# Varying a nanobody against the exodeoxyribonuclease 7 small subunit

How does a binder grip a surface where opposite charges lie among hydrophobic side chains? This site on the small subunit of bacterial exodeoxyribonuclease 7 offers helices bearing arginine, lysine and glutamate alongside valine, leucine and alanine, plus a loop near the N-terminus. Covering the hydrophobic groups can also strip water from their charged neighbors, which then need new partners.

Target sequence: MTQSSPPAEESRYEEIVQRLAKVVERLEGGGLSLEESIAAFEEGIQLARAGAAKLEEAERKVELLLENDRIAPFGADEGSRR

Starting nanobody, 119 residues: EVQLLESGGGEVQPGGSLRLSCAASGFVIDISFVSWYRQAPGKQREWVSVIDFLGDIDYAESVKGRFTISRDNAKNTLYLQMSSLRAEDTAVYYCAKDWVTNPGVVDYWGQGTLVTVKP

Structure prediction before any mutation:
């Protein structure tokens, strides 16, 4: 269920994914000029970066919760998680 | 390189109608939140209407039932159809594009087009 209006200060991860899907749809559908395609791609890059930032934030919260529970182990391939 | 160019303003009698246009360049209108705002003389700029990337539309209470926002994706153009105009609708009307990751926060403004409702 989509909220009636998103907060002015942030986009939710789900909204970012929905907007990215729309960008891809427009790029795949044709009918954009070269200039329009570049603009759409640039907006897509900004949305992807915002999505990555939100995932990174969530990972930090999980790490803090594990540390607060005095459980220190990460998976065997910890580097791939960071 | 984002540009928003409003047109269609003018003088009209109370109860009359006008259609405003906003030609957008430098971005694709149907993947963004795009809005109309207005600023009456001596007042703060106020939100009028928005259409989002999914096509969902909302209006300020003061204009519901009288104004209709729309867009033409092929022309990359936003419209505001205004009807049943009143003296209090006299204002400079602005087209706006939201910040890419913060809908509801304006990133770019047009120059504005003047609408005058003469009593």
């Amino acid at each position: 269920m989509t909220q009636s209006s998103p907060p002015a200060e942030e986009s939710r991860y789900e909204e970012i994914v929905q907007r990215l899907a729309k960008v891809v749809e427009r790029l795949e559908g044709g009918g954009l000029s070269l200039e329009e395609s570049i603009a759409a791609f640039e907006e897509g890059i900004q949305l992807a970066r915002a999505g990555a930032a939100k995932l990174e934030e969530a990972e930090r919260k999980v790490e803090l919760l594990l540390e607060n529970d005095r459980i220190a182990p990460f998976g065997a391939d910890e580097g791939s998680r960071r | 390189e984002v540009q928003l160019l409003e047109s269609g303003g003018g003088e009209v009698q109370p109860g009359g109608s006008l259609r405003l246009s906003c030609a957008a360049s430098g971005f694709v209108i149907d993947i963004s939140f795009v809005s109309w705002y207005r600023q009456a003389p001596g007042k703060q700029r106020e939100w009028v209407s928005v259409i989002d990337f999914l096509g969902d539309i909302d209006y300020a209470e003061s204009v519901k039932g009288r104004f209709t926002i729309s867009r033409d994706n092929a022309k990359n153009t936003l419209y505001l159809q205004m009807s049943s105009l009143r003296a209090e609708d006299t204002a400079v009307y602005y087209c706006a594009k939201d910040w890419v990751t913060n809908p509801g926060v304006v990133d770019y403004w047009g120059q504005g087009t003047l609408v005058t409702v003469k009593p």

All structures and outcomes here come from computational prediction, not from an assay. Each trial mutates the best design so far and is compared with it. CDR1, CDR2 and CDR3 are the nanobody's binding loops.

## Asp30 to Ser

How does predicted binding shift, if at all, when the binder's Asp30 becomes Ser? It shifts downward.

In CDR1, Asp30 forms salt bridges with the target's Lys22 and Arg26. Serine is polar but shorter and uncharged, so it probably cannot replace that pairing. The variant has no reliable pose, so this reasoning rests on the original contacts.

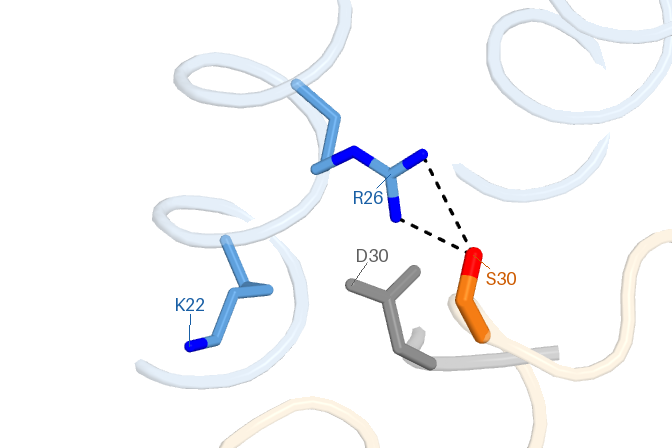
Asp30 to Ser, with the old side chain in gray, the new one in orange, and target Lys22 and Arg26 in blue. The close-ups each come from a single predicted structure, whose polar contacts are dashed; the text follows the consensus of the predictions, so the two can differ.

## Phe27 to Asp and Val100 to Phe

Do Phe27 to Asp and Val100 to Phe together weaken or strengthen modelled binding? They weaken it.

The binder's Phe27, in CDR1, only grazes target Ala39 and Glu43. Its Val100, in CDR3, rests against target Glu43, Gln46 and Leu47 and makes a backbone hydrogen bond to Arg19. A new acid near a glutamate or a ring in a valine's space could each be costly, but the pair is tested together and its placement is uncertain.

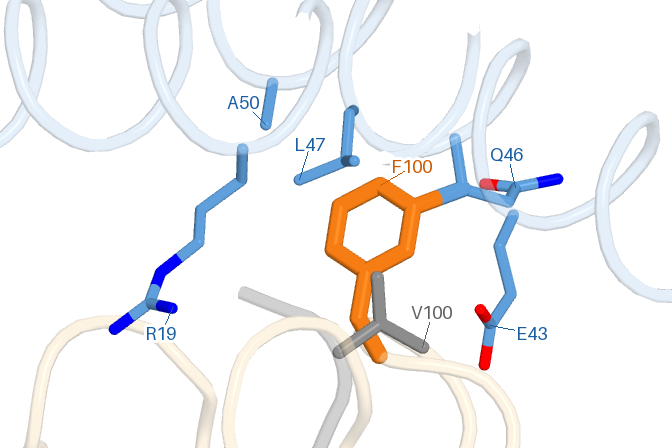
Val100 to Phe, with target Arg19, Glu43, Gln46, Leu47 and Ala50.

## Val28 to Trp and Val100 to Gln

Is the variant with Val28 to Trp and Val100 to Gln a weaker or stronger partner? Much weaker, the prediction suggests.

Val28 in CDR1 lies against target Leu32 and Glu36, so both mutations replace a compact side chain that touches the target. Tryptophan adds considerable bulk, while glutamine brings a polar amide toward target Leu47. Either might spoil the fit, and no dependable pose shows which.

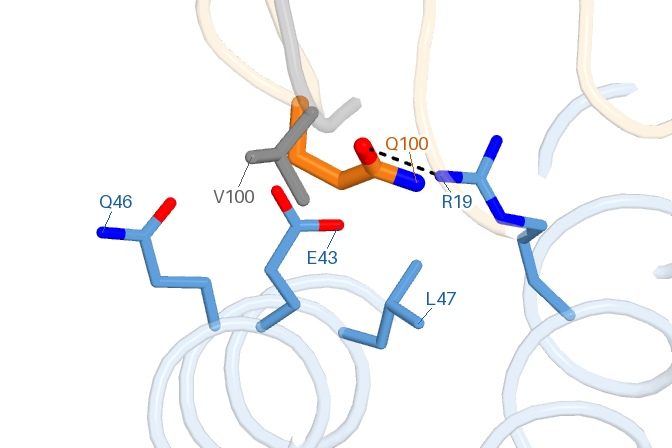
Val100 to Gln, with target Arg19, Glu43, Gln46 and Leu47.

## Asp30 to Phe and Val100 to Trp

Up, down or flat: where does computed binding go after Asp30 to Phe and Val100 to Trp? Far down.

Phenylalanine removes the charge that pairs with target Lys22 and Arg26, and tryptophan needs much more room than valine beside the target's helices. Lost attraction and crowding are both plausible, although the variant cannot be placed with confidence.

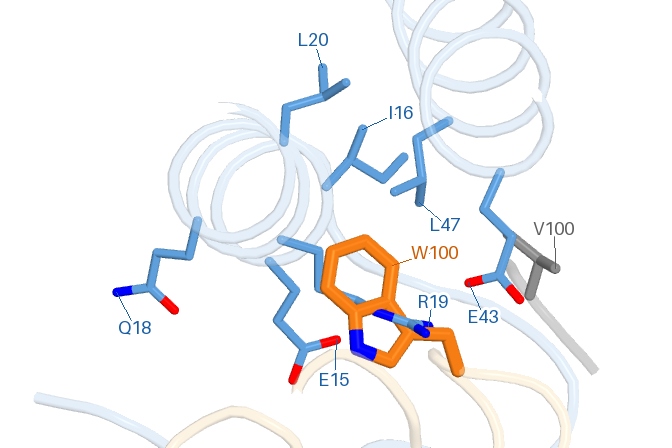
Val100 to Trp laid onto the earlier design's pose, with target residues including Arg19, Glu43 and Leu47.

## Ser32 to Lys

For predicted binding, is Ser32 to Lys an upgrade or a downgrade? A downgrade.

Ser32 in CDR1 lightly touches the target's Arg19 and Glu43. Lysine could in principle pair with the glutamate, but it also brings a long, positive side chain near the arginine. Repulsion or size may explain the result, though there is no trustworthy pose to confirm either.

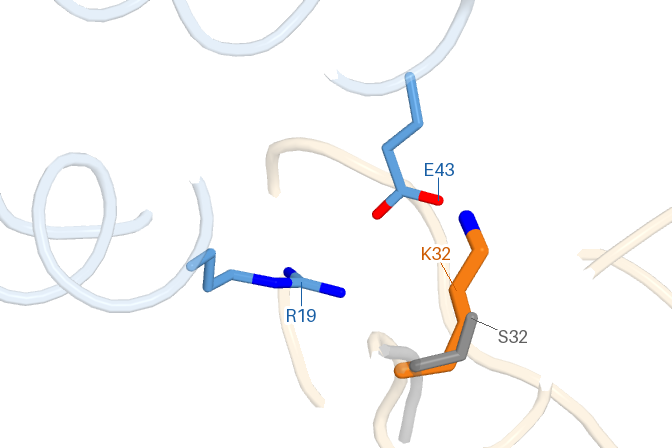
Ser32 to Lys, with target Arg19 and Glu43.

## Asn102 to His and Gly104 to Gln

Can you tell how modelled binding shifts with Asn102 to His and Gly104 to Gln? It doesn't shift appreciably.

Both CDR3 residues skim the target's N-terminal loop, the asparagine at Glu9, Glu10 and Ser11 and the glycine at Ala8. The new histidine leans on target Glu10, while the glutamine finds no consistent partner. This edge seems to tolerate the pair without profiting, and neither mutation is kept.

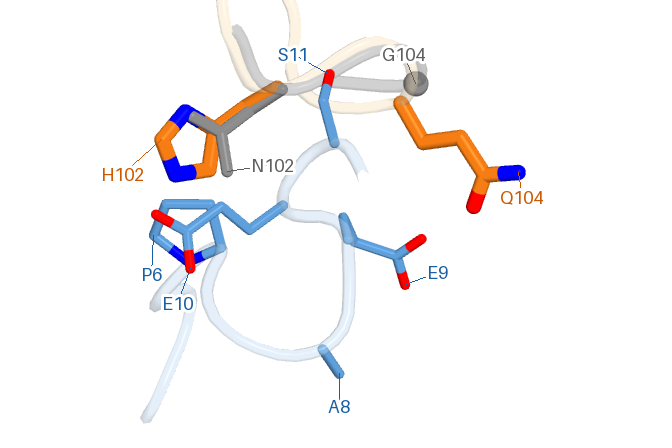
Asn102 to His and Gly104 to Gln, with target Pro6, Ala8, Glu9, Glu10 and Ser11.

## Ile29 to Phe

Is Ile29 to Phe expected to weaken or strengthen binding? To weaken it.

Ile29 in CDR1 has no persistent contact with the target, and the variant's pose is uncertain, so contacts do not explain the loss. One possibility is that the larger ring disturbs the loop that positions its neighbors.

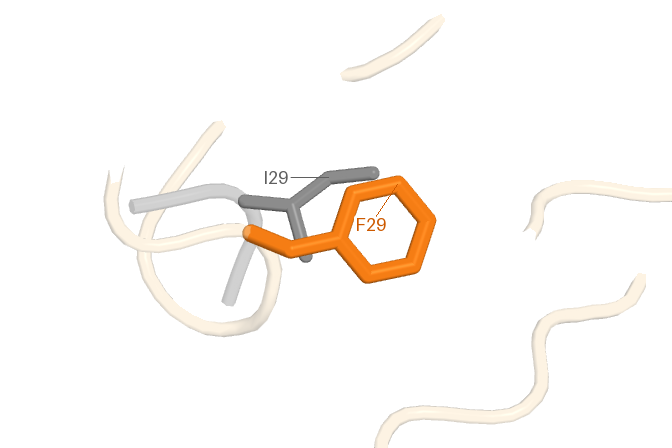
Ile29 to Phe, with no target residue close enough to be drawn.

## Ile31 to His

Does Ile31 to His make a weaker or stronger partner for the target? Far weaker, by prediction.

Ile31 in CDR1 nestles among target Lys22, Val23, Arg26 and Ala40, and its backbone hydrogen-bonds to Arg19. Lysine and arginine have hydrocarbon stems beneath their charged tips, so this patch is more hydrophobic than it sounds. A flat, polar histidine probably suits it poorly, and no convincing pose emerges.

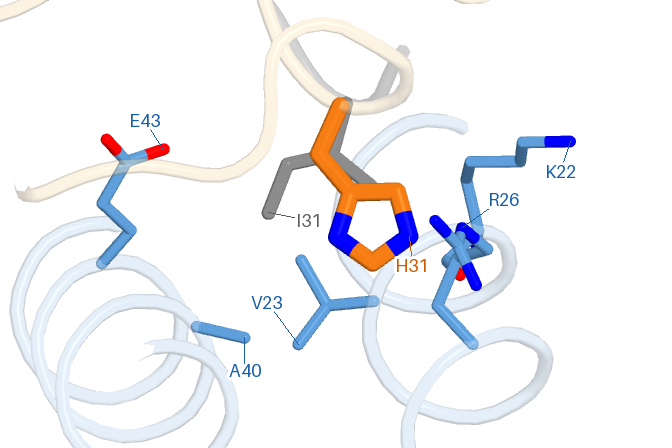
Ile31 to His laid onto the earlier design's pose, with target Lys22, Val23, Arg26, Ala40 and Glu43.

## Ser32 to Asn and Asp98 to Tyr

Is predicted binding up, down or flat after Ser32 to Asn and Asp98 to Tyr? Up, by a large margin.

Where serine only brushes target Arg19 and Glu43, Asn32 hydrogen-bonds to both. An amide can donate and accept hydrogen bonds, which suits a place between opposite charges. In CDR3, Asp98 has no regular target contact, whereas Tyr98 just reaches target Pro6. The binder's Phe33 also gains contact with target Glu15.

The new hydrogen bonds are an appealing explanation, but neither mutation is tested alone, so the credit belongs to the pair. Both are carried forward, and this variant replaces the start as the best design so far.

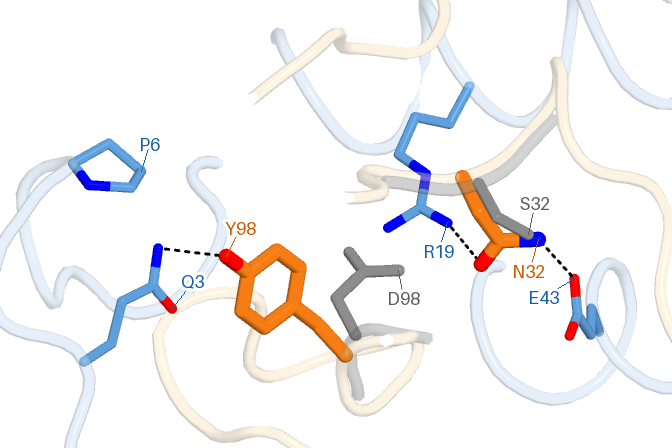
Ser32 to Asn and Asp98 to Tyr, with target Gln3, Pro6, Arg19 and Glu43.

## Val105 to Ile

Is Val105 to Ile an upgrade or a downgrade for computed binding? Neither; it is a sideways move.

In the best design so far, this CDR3 valine makes no lasting target contact, and isoleucine makes none either. The extra carbon apparently has little to act on. The binder's Asn102 gains contact with target Glu10 to no clear benefit, and Val105 stays.

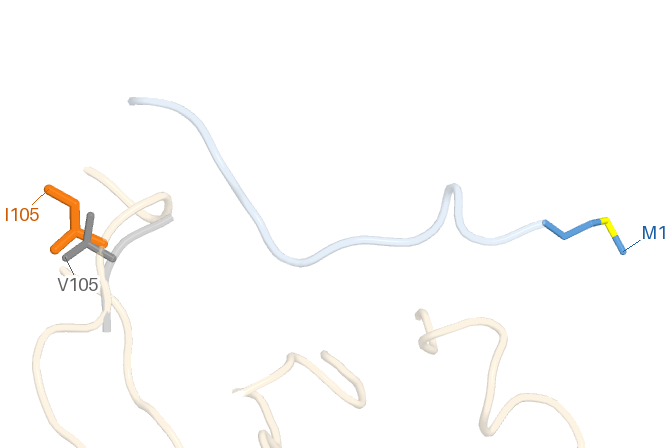
Val105 to Ile, with target Met1.

## Ile31 to Val and Phe33 to Glu

Which way, if any, does predicted binding shift with Ile31 to Val and Phe33 to Glu? It shifts downward.

The smaller Val31 keeps target Val23 and Arg26 but loses the packing with Lys22 and Ala40 and the backbone bond to Arg19. Also in CDR1, Glu33 trades the ring's contacts with target Glu15 and Arg19 for a salt bridge to Arg19. Elsewhere, binder Asn32 loses its bond to target Arg19, and binder Phe53 parts from target Glu15.

Thinner packing at position 31 may outweigh the new bridge, but this trial cannot judge either mutation separately.

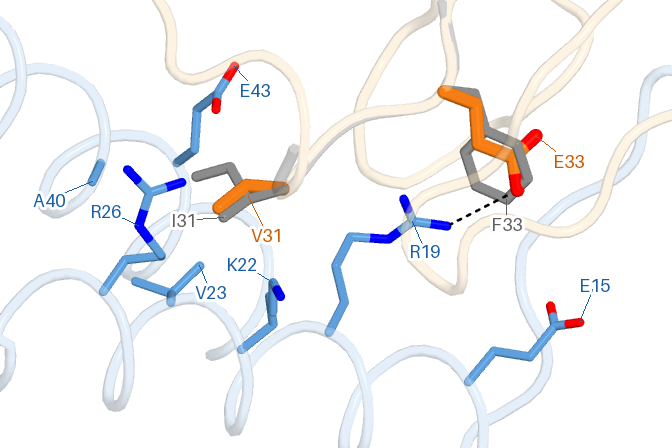
Ile31 to Val and Phe33 to Glu, with target residues including Glu15, Arg19, Lys22, Val23, Arg26 and Ala40.

## Asp30 to Ile

Does Asp30 to Ile weaken or strengthen modelled binding? It weakens it greatly.

The binder's Asp30 both lies against target Lys22 and Arg26 and pairs with their charges. Isoleucine offers only hydrocarbon, and the variant has no reliable placement. Since polar serine also loses ground here, the negative charge is probably what matters.

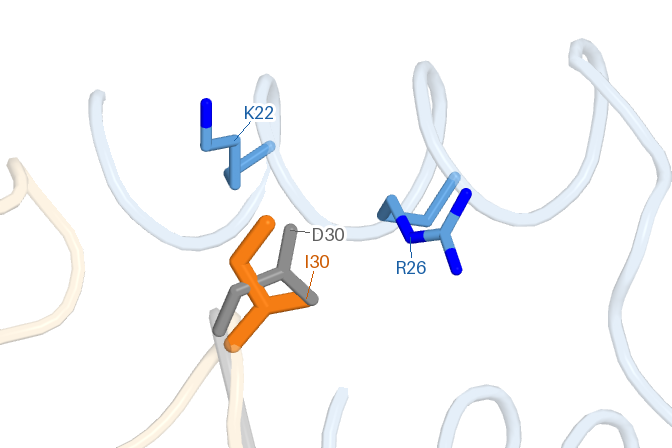
Asp30 to Ile, with target Lys22 and Arg26.

## Ile31 to His, alongside Asn32 and Tyr98

With Asn32 and Tyr98 now in the binder, is the Ile31 to His variant a weaker or stronger partner? Much weaker again, it appears from the prediction.

Isoleucine still sits among target Lys22, Val23, Arg26 and Ala40, and histidine again leaves the pose unresolved. The same result in two backgrounds suggests that the preference belongs to this patch itself.

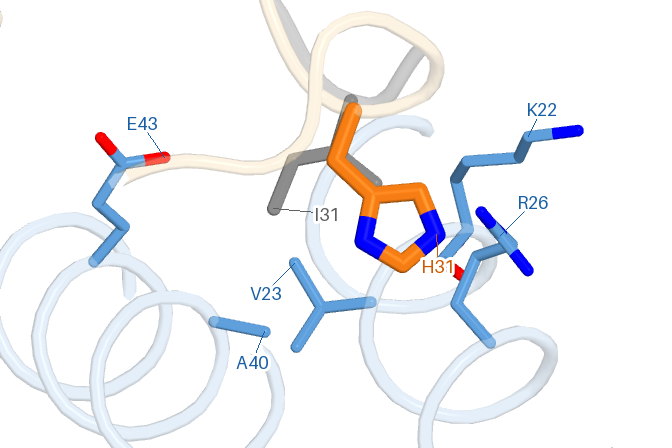
Ile31 to His overlaid on the earlier design's pose, with target Lys22, Val23, Arg26, Ala40 and Glu43.

## Phe53 to Leu

Up, down or flat: what is expected of binding after Phe53 to Leu? Sharply down.

Phe53 in CDR2 spreads across target Glu15, Gln18 and Arg19. Leucine is also hydrophobic, but lacks the broad, flat face that can cover several long side chains. Size and shape therefore seem important, though the variant's own contacts cannot be read with confidence.

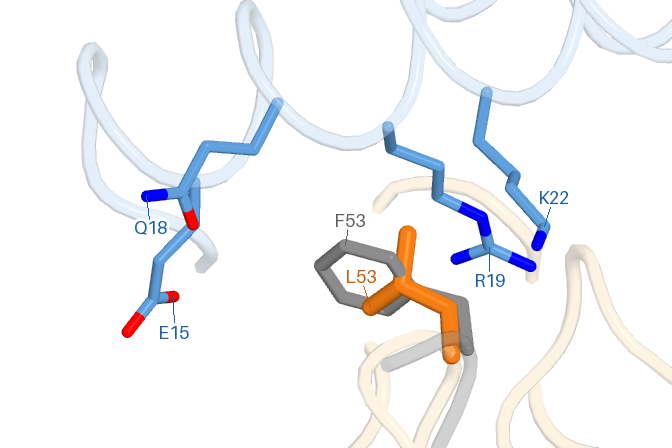
Phe53 to Leu, with target Glu15, Gln18, Arg19 and Lys22.

## Phe33 to Asp

For modelled binding, is Phe33 to Asp an upgrade or a downgrade? An upgrade.

The ring that rests on target Glu15 and Arg19 gives way to a short acid that forms a salt bridge with Arg19. There are apparent costs: Asp33 sits near the like charge of Glu15, and binder Ile31 and Asn32 lose their hydrogen bonds to Arg19. Meanwhile, binder Phe53 exchanges contact with target Glu15 for Lys22.

The charge pairing plausibly outweighs those costs. Glutamate makes the same bridge in a losing variant, but that one also carries Val31, so the two acids cannot be compared directly. Asp33 joins Asn32 and Tyr98 in the best design so far.

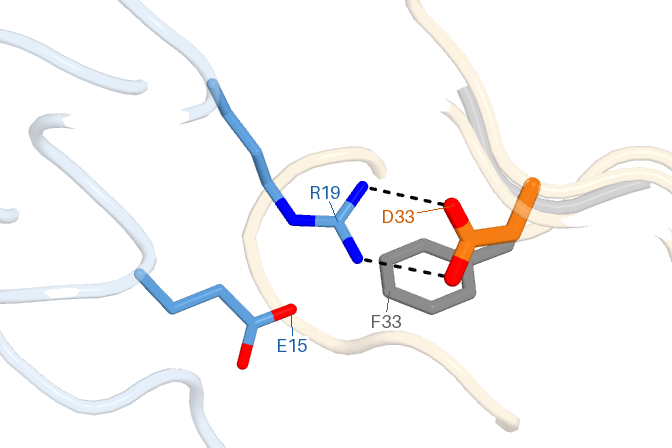
Phe33 to Asp, with target Glu15 and Arg19.

## Asp33 to Gly

How does computed binding shift, if at all, with Asp33 to Gly? It shifts steeply downward.

Glycine ends the close approach to target Glu15, but also gives up the salt bridge to Arg19 and holds no contact of its own. Binder Ile31 and Phe53 both lose touch with target Lys22, and a regained backbone bond from binder Val100 to target Arg19 does not compensate. The missing bridge is a likely cause, perhaps compounded by a more flexible loop.

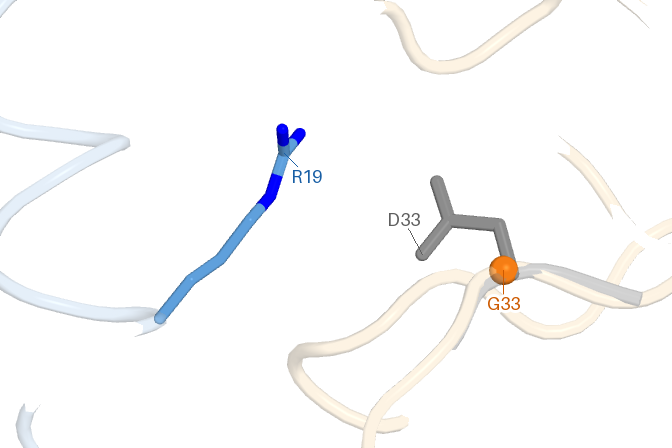
Asp33 to Gly, with target Arg19.

## Thr101 to Gln and Pro103 to Tyr

Do Thr101 to Gln and Pro103 to Tyr weaken or strengthen predicted binding? They weaken it.

Thr101 in CDR3 links two parts of the target, hydrogen-bonding through backbone atoms with Ser11 in the loop while fitting against Gln46, Leu47 and Ala50 on a helix. Gln101 loses those bonds and only skims the helix. Binder Tyr103 settles against target Pro7, which the original proline touches lightly.

The whole pose also moves: binder Phe53 regains target Glu15, but Asp30 loses its bridge to target Lys22, and framework Trp47 leaves target Ser4. Either mutation could be reshaping CDR3, and neither is kept.

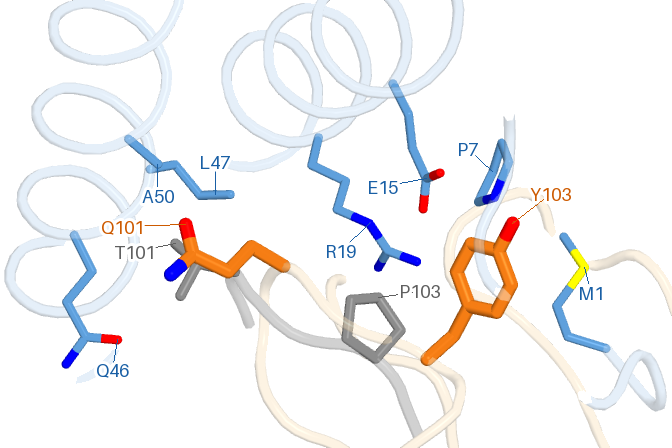
Thr101 to Gln and Pro103 to Tyr, with target residues including Pro7, Arg19, Gln46, Leu47 and Ala50.

## The resulting design

The best design overall carries Ser32 to Asn, Phe33 to Asp and Asp98 to Tyr. Its predicted binding is far better than that of the start, and its interface is modelled with moderate confidence.

Its sequence: EVQLLESGGGEVQPGGSLRLSCAASGFVIDINDVSWYRQAPGKQREWVSVIDFLGDIDYAESVKGRFTISRDNAKNTLYLQMSSLRAEDTAVYYCAKYWVTNPGVVDYWGQGTLVTVKP

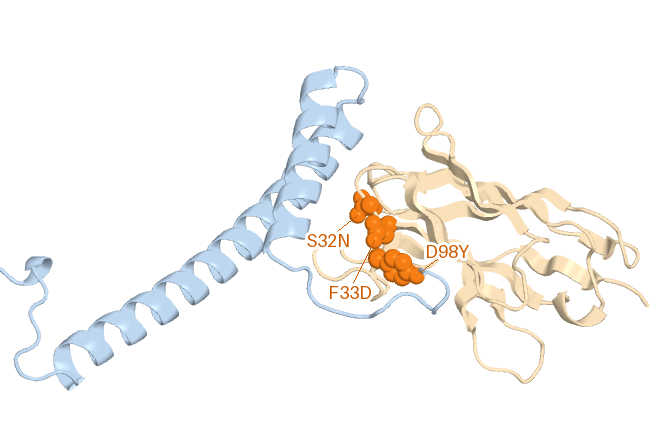
The whole final complex, with the target in pale blue, the binder in pale orange, and side chains that differ from the start as orange spheres.

## What this target wants from a binder

The predictions favor a CDR1 that matches the target's mixed chemistry residue by residue. That means aspartate at binder position 30 for target Lys22 and Arg26, isoleucine at 31 for the patch around Val23 and Ala40, and aspartate at 33 for Arg19. Asparagine at 32, bonded to target Glu43, is favored in combination with tyrosine at 98, which rests on target Pro6.

Elsewhere they favor an aromatic ring at binder position 53, across target Gln18, Arg19 and Lys22. The binder's compact Val100 and Thr101 seem worth keeping against target Gln46 and Leu47, although they are changed only in paired mutations. Binder Lys97 forms a salt bridge with target Glu43 but is never varied.

The predictions discourage neutral replacements at binder position 30, histidine at 31, lysine at 32, glycine at 33 and leucine at 53. They also discourage phenylalanine at 29, even though the isoleucine there has no regular contact with the target. The mutations tried at 102, 104 and 105 make little difference, so that edge of CDR3 appears to offer the most freedom.